# Varying an antibody Fv against bacterial acyl carrier protein

The target is a bacterial acyl carrier protein: MEEKEIFEKLIAILKNYTKDPSLLEKATMNTHIIEDLKVNSARLVDVVIKCEDEFGITIEDDEADKIRTIGDAVELVKKKLG

The starting antibody Fv is: VH: EVQLVQSGAEVKKPGESLKISCKGSGYIFFFIQIAWVRQMPGKGLEWMGMIIPDLSFIRYSPSFQGQVTISADKSITTAYLQWSSLKASDTAMYYCARIEYSRVGVAIYWGQGTLVTVSS VL: DIVMTQTPLSSPVTLGQPASISCRSSQSLTDGNGETELSWLQQRPGQPPRLLIYKLSNRASGVPDRFSGSGAGTDFTLKISRVEAEDVGVYYCMQYATNPDTFGGGTKVEIK

Predicted starting complex, target first:
């Protein structure tokens, strides 16, 4: 799966977890998930679970803890897909 | 077992500063959230704000924005709630809560509360 | 801010009988995935609050099955199927769908 497709799928997931989906229109690989996209911190585990379902992968808690930006998430998904 | 221990009760005069603490056991996974909740005498619960210490991310309820400061020292697993100038209306019980969102569900661990009394 | 309105303010109940507590939000608490970000808390006399129910209907660890949550949209209910002496306290609904988190005003459950 190409990096661009992974990015687009992650954007689609994140849209459901912010009250301001317009923030995602200008998102990049460097965009911070909590600070820049204003994702509700109470929903972070749900975002991880949705990503696992979307890509058919398993994300360990210590791996999730290292993710700050959309780019970090893209790289983790690429690694998991092999 | 996870326990949150809050600093002891305080008796203060209006205009004095105060910093109360909430010490917990270390981090266990994903971003730990520490919330502060006020309960005025005989009243319900009020969410004041929260901090994610790993990110230094702080969110305040609009009612408390500019009225208090929330902070944390991650190295000693302690969160703080601070006033620069107390008012009599700040008399209340203050709880801290550690919220853990995990795949198996949600857990909340509460401190025992810190009673703050502000009177002349 | 989302306003959470609880009724009744007080619910005196005979031991072993059911209790039902209503909570209404000023806005829908359902997200884009169909999840409802509503919790119920219990505060026994002289104690800190305790989580009972999260995401509308999921019981927290250690919460007896006599507690159940239900609802949709803006109307939510906590039910206690058979009230026990240990269930005396104040119950709060709380939303975390939108910042800031907000609580209902509380409902006191007491034994008559």
């Amino acid at each position: 799966m190409e990096e661009k497709e992974i990015f687009e799928k992650l954007i689609a997931i994140l849209k459901n977890y912010t009250k301001d989906p317009s923030l995602l229109e200008k998102a990049t690989m460097n965009t911070h998930i909590i600070e820049d996209l204003k994702v509700n911190s109470a929903r972070l585990v749900d975002v991880v679970i949705k990503c696992e379902d979307e890509f058919g992968i398993t994300i360990e808690d210590d791996e999730a803890d290292k993710i700050r930006t959309i780019g970090d998430a893209v790289e983790l998904v690429k690694k998991k897909l092999g | 077992e996870v326990q949150l221990v809050q600093s002891g009760a305080e008796v203060k005069k209006p205009g004095e500063s105060l910093k109360i603490s909430c010490k917990g056991s270390g981090y266990i996974f994903f971003f730990i959230q520490i919330a502060w909740v006020r309960q005025m005498p005989g009243k319900g619960l009020e969410w004041m704000g929260m901090i994610i210490p790993d990110l230094s991310f702080i969110r305040y309820s609009p009612s408390f924005q500019g009225q208090v400061t929330i902070s944390a020292d991650k190295s000693i697993t302690t969160a703080y709630l601070q006033w620069s100038s107390l008012k009599a209306s700040d008399t209340a019980m203050y709880y801290c809560a550690r919220i853990e969102y995990s795949r198996v569900g949600v857990a909340i661990y509460w401190g025992q509360g810190t009673l703050v009394t502000v009177s002349s | 801010d989302i306003v959470m309105t609880q009724t009744p303010l007080s619910s005196p109940v005979t031991l072993g009988q059911p209790a039902s507590i209503s909570c209404r939000s000023s806005q829908s608490l359902t997200d884009g995935n169909g999840e409802t970000e509503l919790s119920w808390l219990q505060q026994r006399p002289g104690q800190p609050p305790r989580l009972l129910i999260y995401k509308l209907s999921n019981r927290a660890s250690g919460v007896p099955d006599r507690f159940s949550g239900s609802g949709a949209g803006t109307d939510f209910t906590l039910k206690i199927s058979r009230v026990e002496a240990e269930d005396v306290g104040v119950y709060y609904c709380m939303q975390y769908a939108t910042n800031p988190d907000t609580f209902g005003g509380g409902t006191k459950v007491e034994i008559k």

All structures and binding effects here are computed; none is measured. Binder residues are marked HC (heavy chain) or LC (light chain), and unmarked residues belong to the target. Numbering is sequential along each chain, not by an antibody scheme.

The site combines a hydrophobic helical patch around L44 and V45, acidic residues including D46, E52, D61 and D65, and a loop from N40 to R43. Initially, HC covers the patch and reaches E52 and D61, while LC meets N16, Y17, N40, R43 and D46. Each design modifies the best one so far, called the working design.

## Design 1: HC D54K and HC R103P

HC D54 in CDR-H2 grazes R68. HC R103 in CDR-H3 forms salt bridges with E52 and D61 and hydrogen-bonds to the I59 backbone. For these replacements, the predicted binding verdict is unfavorable.

No reliable pose emerges. Losing the arginine's charge pairs is a plausible cause, but either replacement could be responsible.

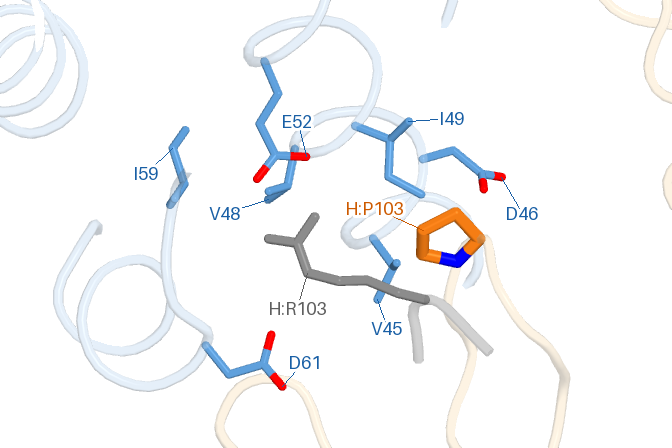
HC R103P is overlaid on the earlier pose near E52, I59 and D61, with the old side chain gray, the new one orange and target residues blue. Throughout, dashed lines are the polar contacts of just the one model drawn; the text goes by what most predictions agree on, which may be fewer bonds.

## Design 2: LC D31L

LC D31 in CDR-L1 forms a salt bridge with R43. Against the working design, leucine here likely loses on predicted binding.

The complex cannot be modelled confidently. Leucine resembles aspartate in shape but is uncharged, which suggests that the charge matters.

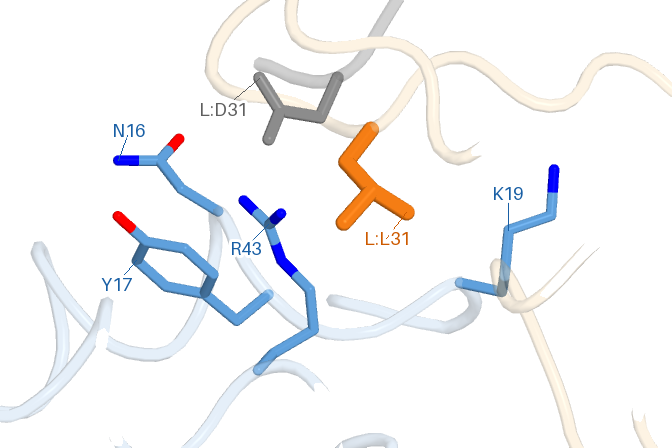
LC D31L is shown with target N16, Y17, K19 and R43.

## Design 3: HC R103Y and LC N33E

HC R103 pairs with E52 and D61, while LC N33 in CDR-L1 rests against N16 and Y17, hydrogen-bonding to the latter. Consider the two replacements together, which are predicted to worsen binding greatly.

The pose is again uncertain. As in design 1, removing a positive charge from an acidic surface may be costly, though the glutamate could contribute.

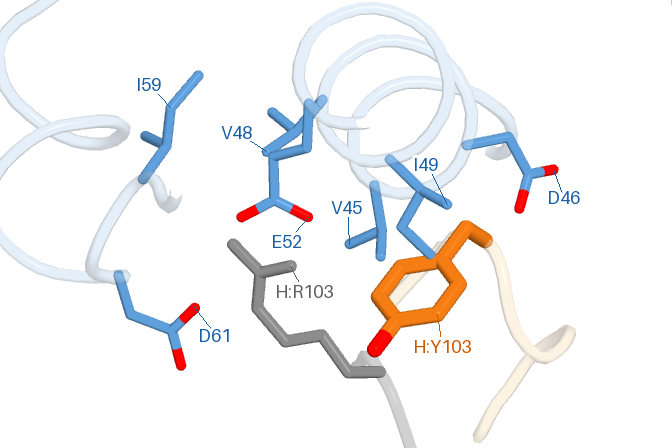
HC R103Y is overlaid on the earlier pose near target E52, I59 and D61.

## Design 4: LC N33D

LC N33, touching N16 and Y17, now changes alone. Aspartate here is predicted to make the Fv bind the target better.

It keeps the packing and hydrogen bond with Y17 and adds a salt bridge to R43. The gain probably comes from adding charge without adding length. LC N33D enters the working design.

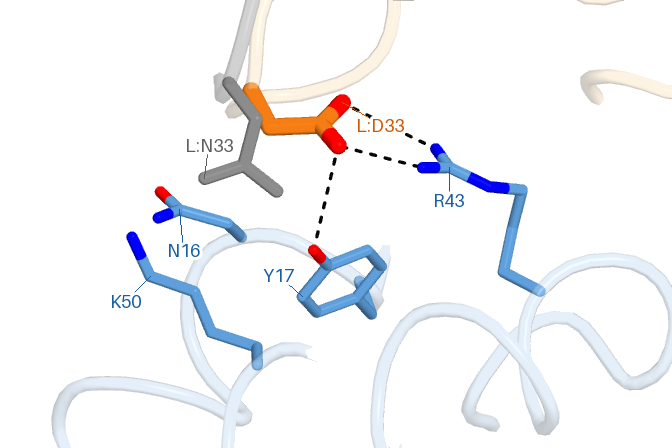
LC N33D is shown with target N16, Y17 and R43.

## Design 5: HC S102T

HC S102 in CDR-H3 brushes V45. In the prediction, the threonine variant seems to bind more strongly than the working design.

Threonine also only brushes V45, but HC R103 now lies against I49, and LC T30 gains a backbone hydrogen bond to K19. The branched side chain may steady CDR-H3. HC S102T is carried forward.

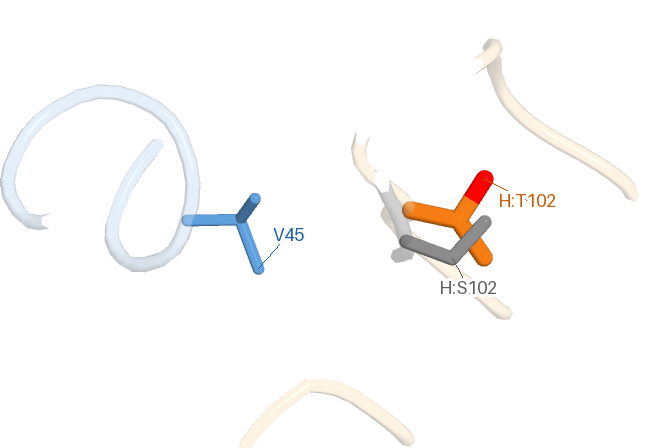
HC S102T is shown beside target V45.

## Design 6: LC A97L

LC A97 in CDR-L3 lightly touches K19 and N40. All told, the leucine variant is predicted to bind far more weakly.

Leucine makes a backbone hydrogen bond to N40, and LC T98 settles against K19. However, LC T30 loses its bond to K19, LC E35 its packing against R43, and LC Y96 its packing against A42. The added bulk probably displaces these neighbors.

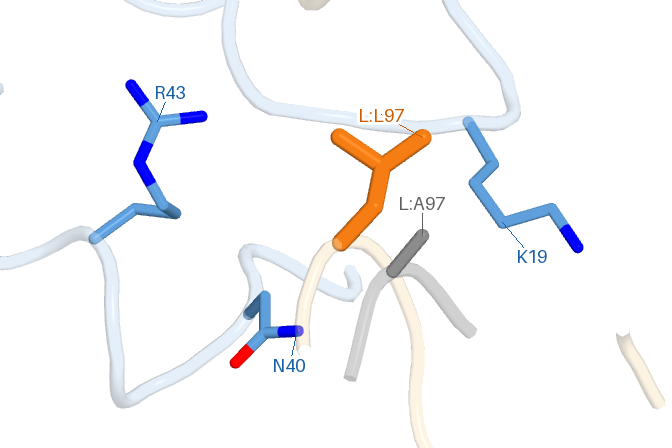
LC A97L is shown with target K19, N40 and R43.

## Design 7: HC R59Y and LC Y96L

HC R59 in CDR-H2 has no steady target contact. LC Y96 in CDR-L3 rests on A42 and makes a backbone hydrogen bond to N40. For this pair, the computed binding verdict is strongly unfavorable.

HC Y59 finds no lasting partner, and LC L96 keeps the N40 bond but leaves A42. HC F30 shifts its contacts, and HC Q33 loses its hydrogen bond to S41. The LC tyrosine may help seat both chains, although this design does not isolate it.

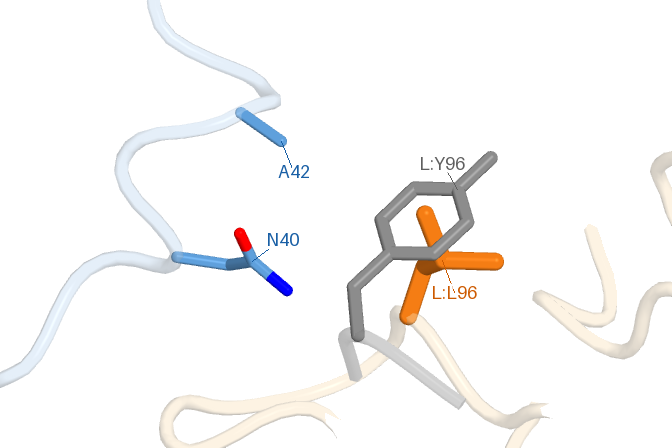
LC Y96L is shown with target N40 and A42.

## Design 8: HC F30P

HC F30 in CDR-H1 nestles among L44, V45, A64 and D65, with a backbone hydrogen bond to D65. Against the working design, proline here likely loses heavily on predicted binding.

Of those contacts, only packing against D65 survives, and HC F31 also leaves V45. Proline lacks a backbone NH and restricts loop shape, so the damage may extend beyond losing the aromatic ring.

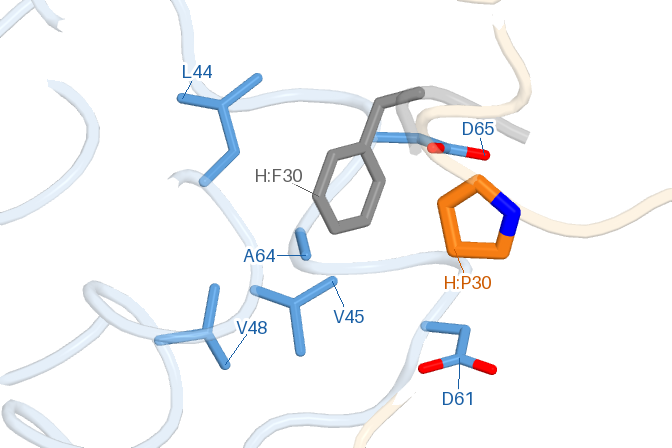
HC F30P is shown with target L44, V45, A64 and D65.

## Design 9: HC I52A and LC E35D

HC I52 in CDR-H2 skims S41, and LC E35 in CDR-L1 lies against R43. Consider shortening both, which is expected to worsen binding.

HC A52 has no steady contact, and HC L55 loses its packing against R68. LC D35 gains a salt bridge to R43 but sits close to the acidic D46. That repulsion, the lost HC packing, or both may outweigh the bridge.

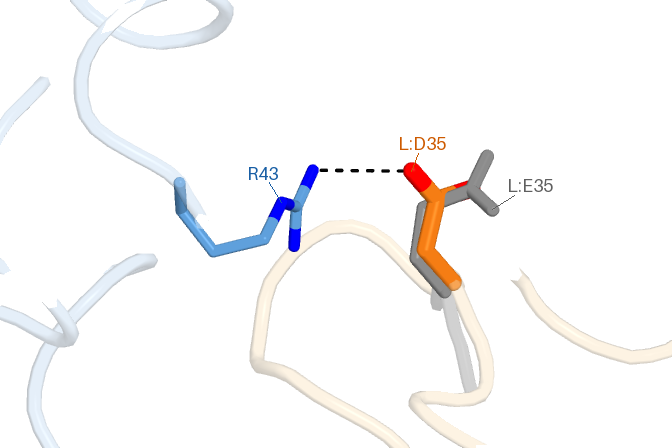
LC E35D is shown beside target R43.

## Design 10: LC A97V

LC A97 sits just within reach of K19 and N40. Valine here is predicted to make the Fv bind much worse.

Valine only grazes N40, LC E35 loses its packing against R43, and LC D33 ends up near the like-charged D46. Together with design 6, this suggests that there is little room for more than alanine.

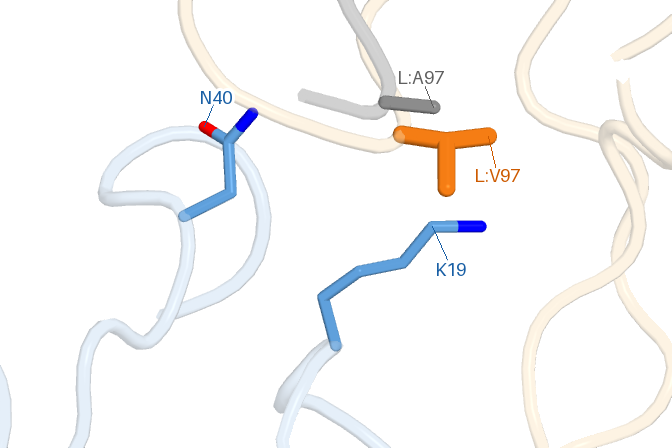
LC A97V is shown with target K19 and N40.

## Design 11: HC F30I and LC T98N

HC F30 covers the hydrophobic patch and bonds to D65, while LC T98 in CDR-L3 brushes K19. As modelled, this variant seems to bind about as strongly as the working design, which stays unchanged.

HC I30 loses the packing against L44, V45 and A64 but, unlike proline, keeps the backbone bond to D65, hinting that this bond matters. New packing of LC N98 against K19 and HC F31 against A64 may also compensate.

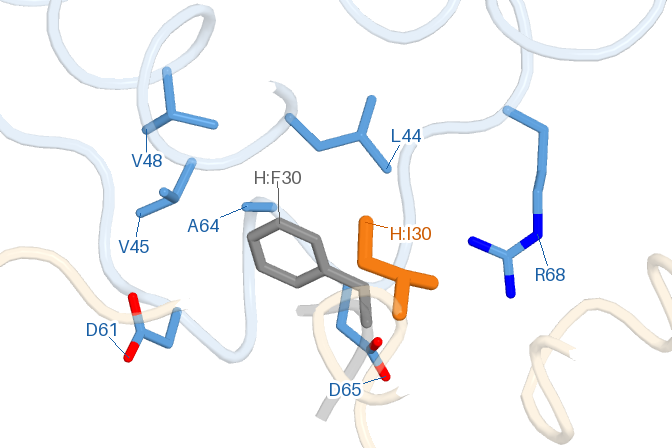
HC F30I is shown with target L44, V45, A64 and D65.

## Design 12: LC D33S

LC D33 hydrogen-bonds to Y17, rests against it and pairs with R43. All told, the serine variant is computed to bind more weakly.

Serine still touches Y17 and makes a backbone-to-backbone hydrogen bond with N16, but offers R43 only a hydrogen bond. Both asparagine and serine trail aspartate here, pointing to the value of the salt bridge.

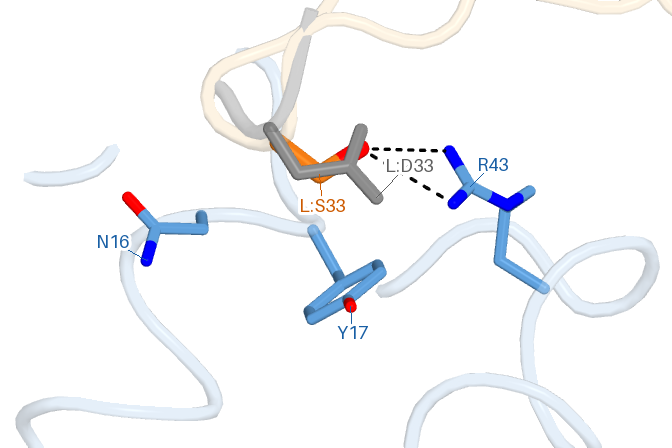
LC D33S is shown with target N16, Y17 and R43.

## Design 13: HC D54S and LC D101R

In the working design, HC D54 lies near the like-charged D65, and LC D101 in CDR-L3 has no stable contact. For these replacements, the predicted binding verdict is favorable.

HC S54 hydrogen-bonds to D65 and makes a backbone bond to R68, while LC R101 hydrogen-bonds to N40. HC F30 reaches V48, and further hydrogen bonds join HC Q33 to S41 and LC S28 to K19. Relieved repulsion and the new bonds probably help, though neither replacement can take sole credit. Both are carried forward.

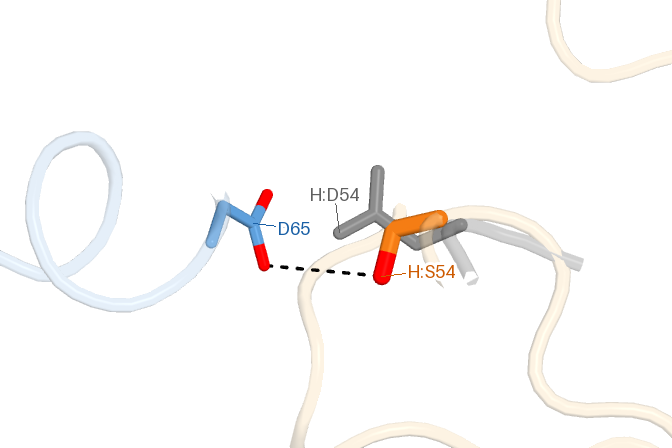
HC D54S is shown beside target D65.

## Design 14: HC F29Y and HC F31G

In CDR-H1, HC F29 lies against D61, D62 and D65, and HC F31 now touches D61. Against the working design, this pair of replacements likely wins on predicted binding.

HC Y29 retains only D61, and HC G31 grazes V45. HC Y27 gains packing and a hydrogen bond with D61, and HC L55 meets D65, although the backbone bonds linking HC S54 to R68 and HC R103 to I59 disappear. A less greasy, more flexible loop may suit this acidic surface. Both replacements join the working design.

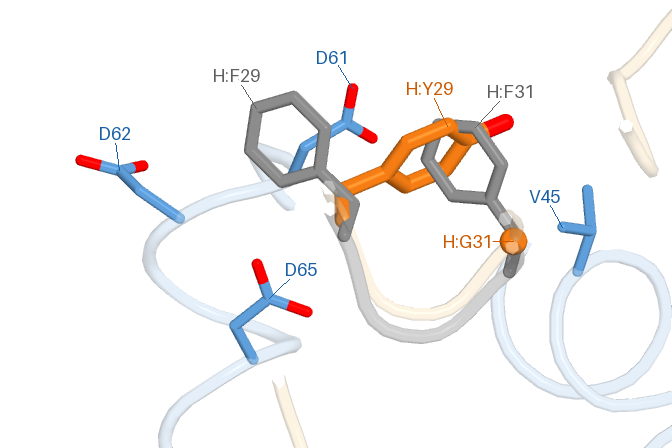
HC F29Y and HC F31G are shown with target V45, D61, D62 and D65.

## Design 15: HC R59Y

HC R59 now makes glancing contact with target E35. With tyrosine here, the Fv is predicted to bind about the same, and the replacement is not kept.

Tyrosine has no steady contact, which probably explains the tolerance. This points to LC Y96L as the likelier cause of the loss in design 7, although the working design has since changed.

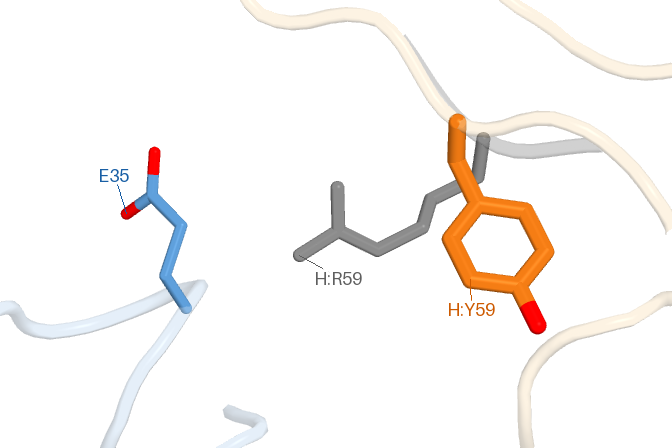
HC R59Y is shown beside target E35.

## Design 16: LC D31E

LC D31 still forms its salt bridge with R43. Consider the longer glutamate, which is expected to leave binding essentially alone.

It preserves the bridge, lies against R43 and hydrogen-bonds to N40. Alongside the leucine in design 2, this suggests that charge matters more than length here. The working design keeps aspartate.

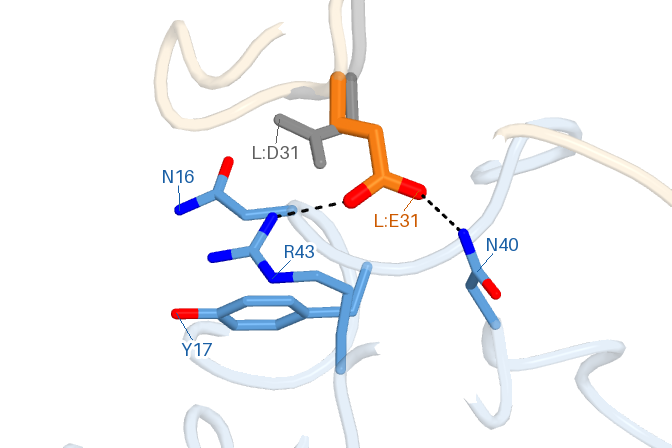
LC D31E is shown with target N16, Y17, N40 and R43.

## Design 17: HC I52N

HC I52 lightly touches S41 and L44. In the prediction, the asparagine variant seems to bind about as strongly as the working design.

Asparagine makes no lasting contact. Gains elsewhere, such as the restored bond from HC R103 to I59, may offset losses such as the bond from HC Y27 to D61. Isoleucine stays.

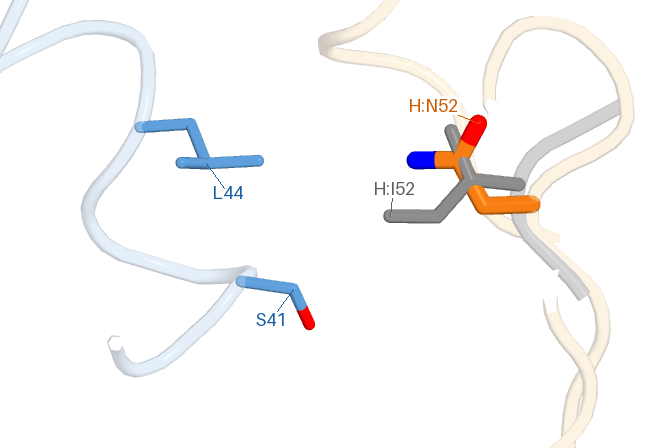
HC I52N is shown with target S41 and L44.

## Design 18: HC S54I and LC T98A

HC S54 hydrogen-bonds to D65, and LC T98 rests against K19. All told, this variant shows about the same predicted binding, so neither replacement is kept.

HC I54 trades the hydrogen bond for packing against D65. LC A98 and LC T30 lose their K19 contacts, while HC R103 regains its bond to I59. Avoiding a negative charge at HC 54 may matter more than hydrogen bonding, though the paired replacements could mask each other.

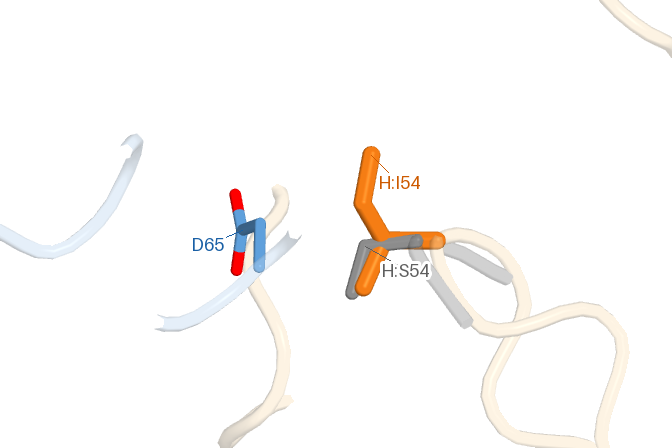
HC S54I is shown beside target D65.

## The final design

The best of the series is design 14: VH: EVQLVQSGAEVKKPGESLKISCKGSGYIYFGIQIAWVRQMPGKGLEWMGMIIPSLSFIRYSPSFQGQVTISADKSITTAYLQWSSLKASDTAMYYCARIEYTRVGVAIYWGQGTLVTVSS VL: DIVMTQTPLSSPVTLGQPASISCRSSQSLTDGDGETELSWLQQRPGQPPRLLIYKLSNRASGVPDRFSGSGAGTDFTLKISRVEAEDVGVYYCMQYATNPRTFGGGTKVEIK

It carries HC F29Y, HC F31G, HC D54S, HC S102T, LC N33D and LC D101R. It is predicted to bind far better than the start, with a confidently modelled interface.

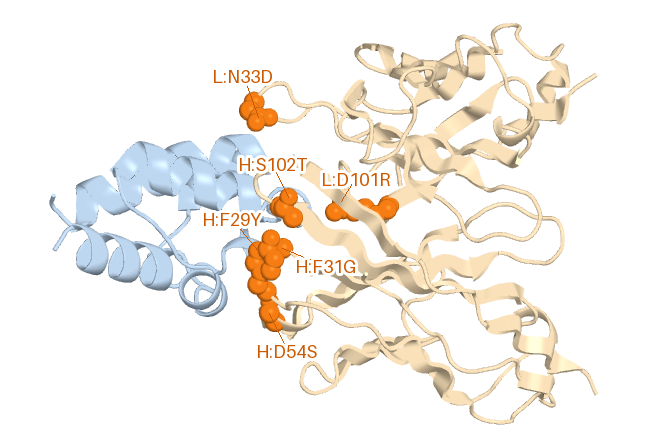
The whole final complex is shown with the target pale blue, the binder pale orange and side chains that differ from the start as orange spheres.

## What this target wants from a binder

The predictions favor matching charge locally. Around R43 they favor acids: aspartate or glutamate at LC 31 and aspartate at LC 33, alongside the unvaried LC E37. Opposite the target's acids, the best design keeps HC R103 at E52 and LC K55 at D46, and has a neutral residue at HC 54 beside D65.

HC F30 covers the hydrophobic patch, and this position appears to need a nonpolar residue that preserves the backbone bond to D65. Tyrosine at HC 29 and glycine at HC 31 are favored as a pair, and threonine is preferred to serine at HC 102. Along N40 to A42, the predictions favor tyrosine at LC 96, a small alanine at LC 97 and, together with HC S54, a hydrogen-bonding arginine at LC 101.

They argue against proline at HC 30, bulk at LC 97 and neutral residues at LC 31 or LC 33. Less certainly, because the evidence comes from paired replacements, they discourage removing HC R103 or LC Y96, or shortening LC E35 so that its charge approaches D46.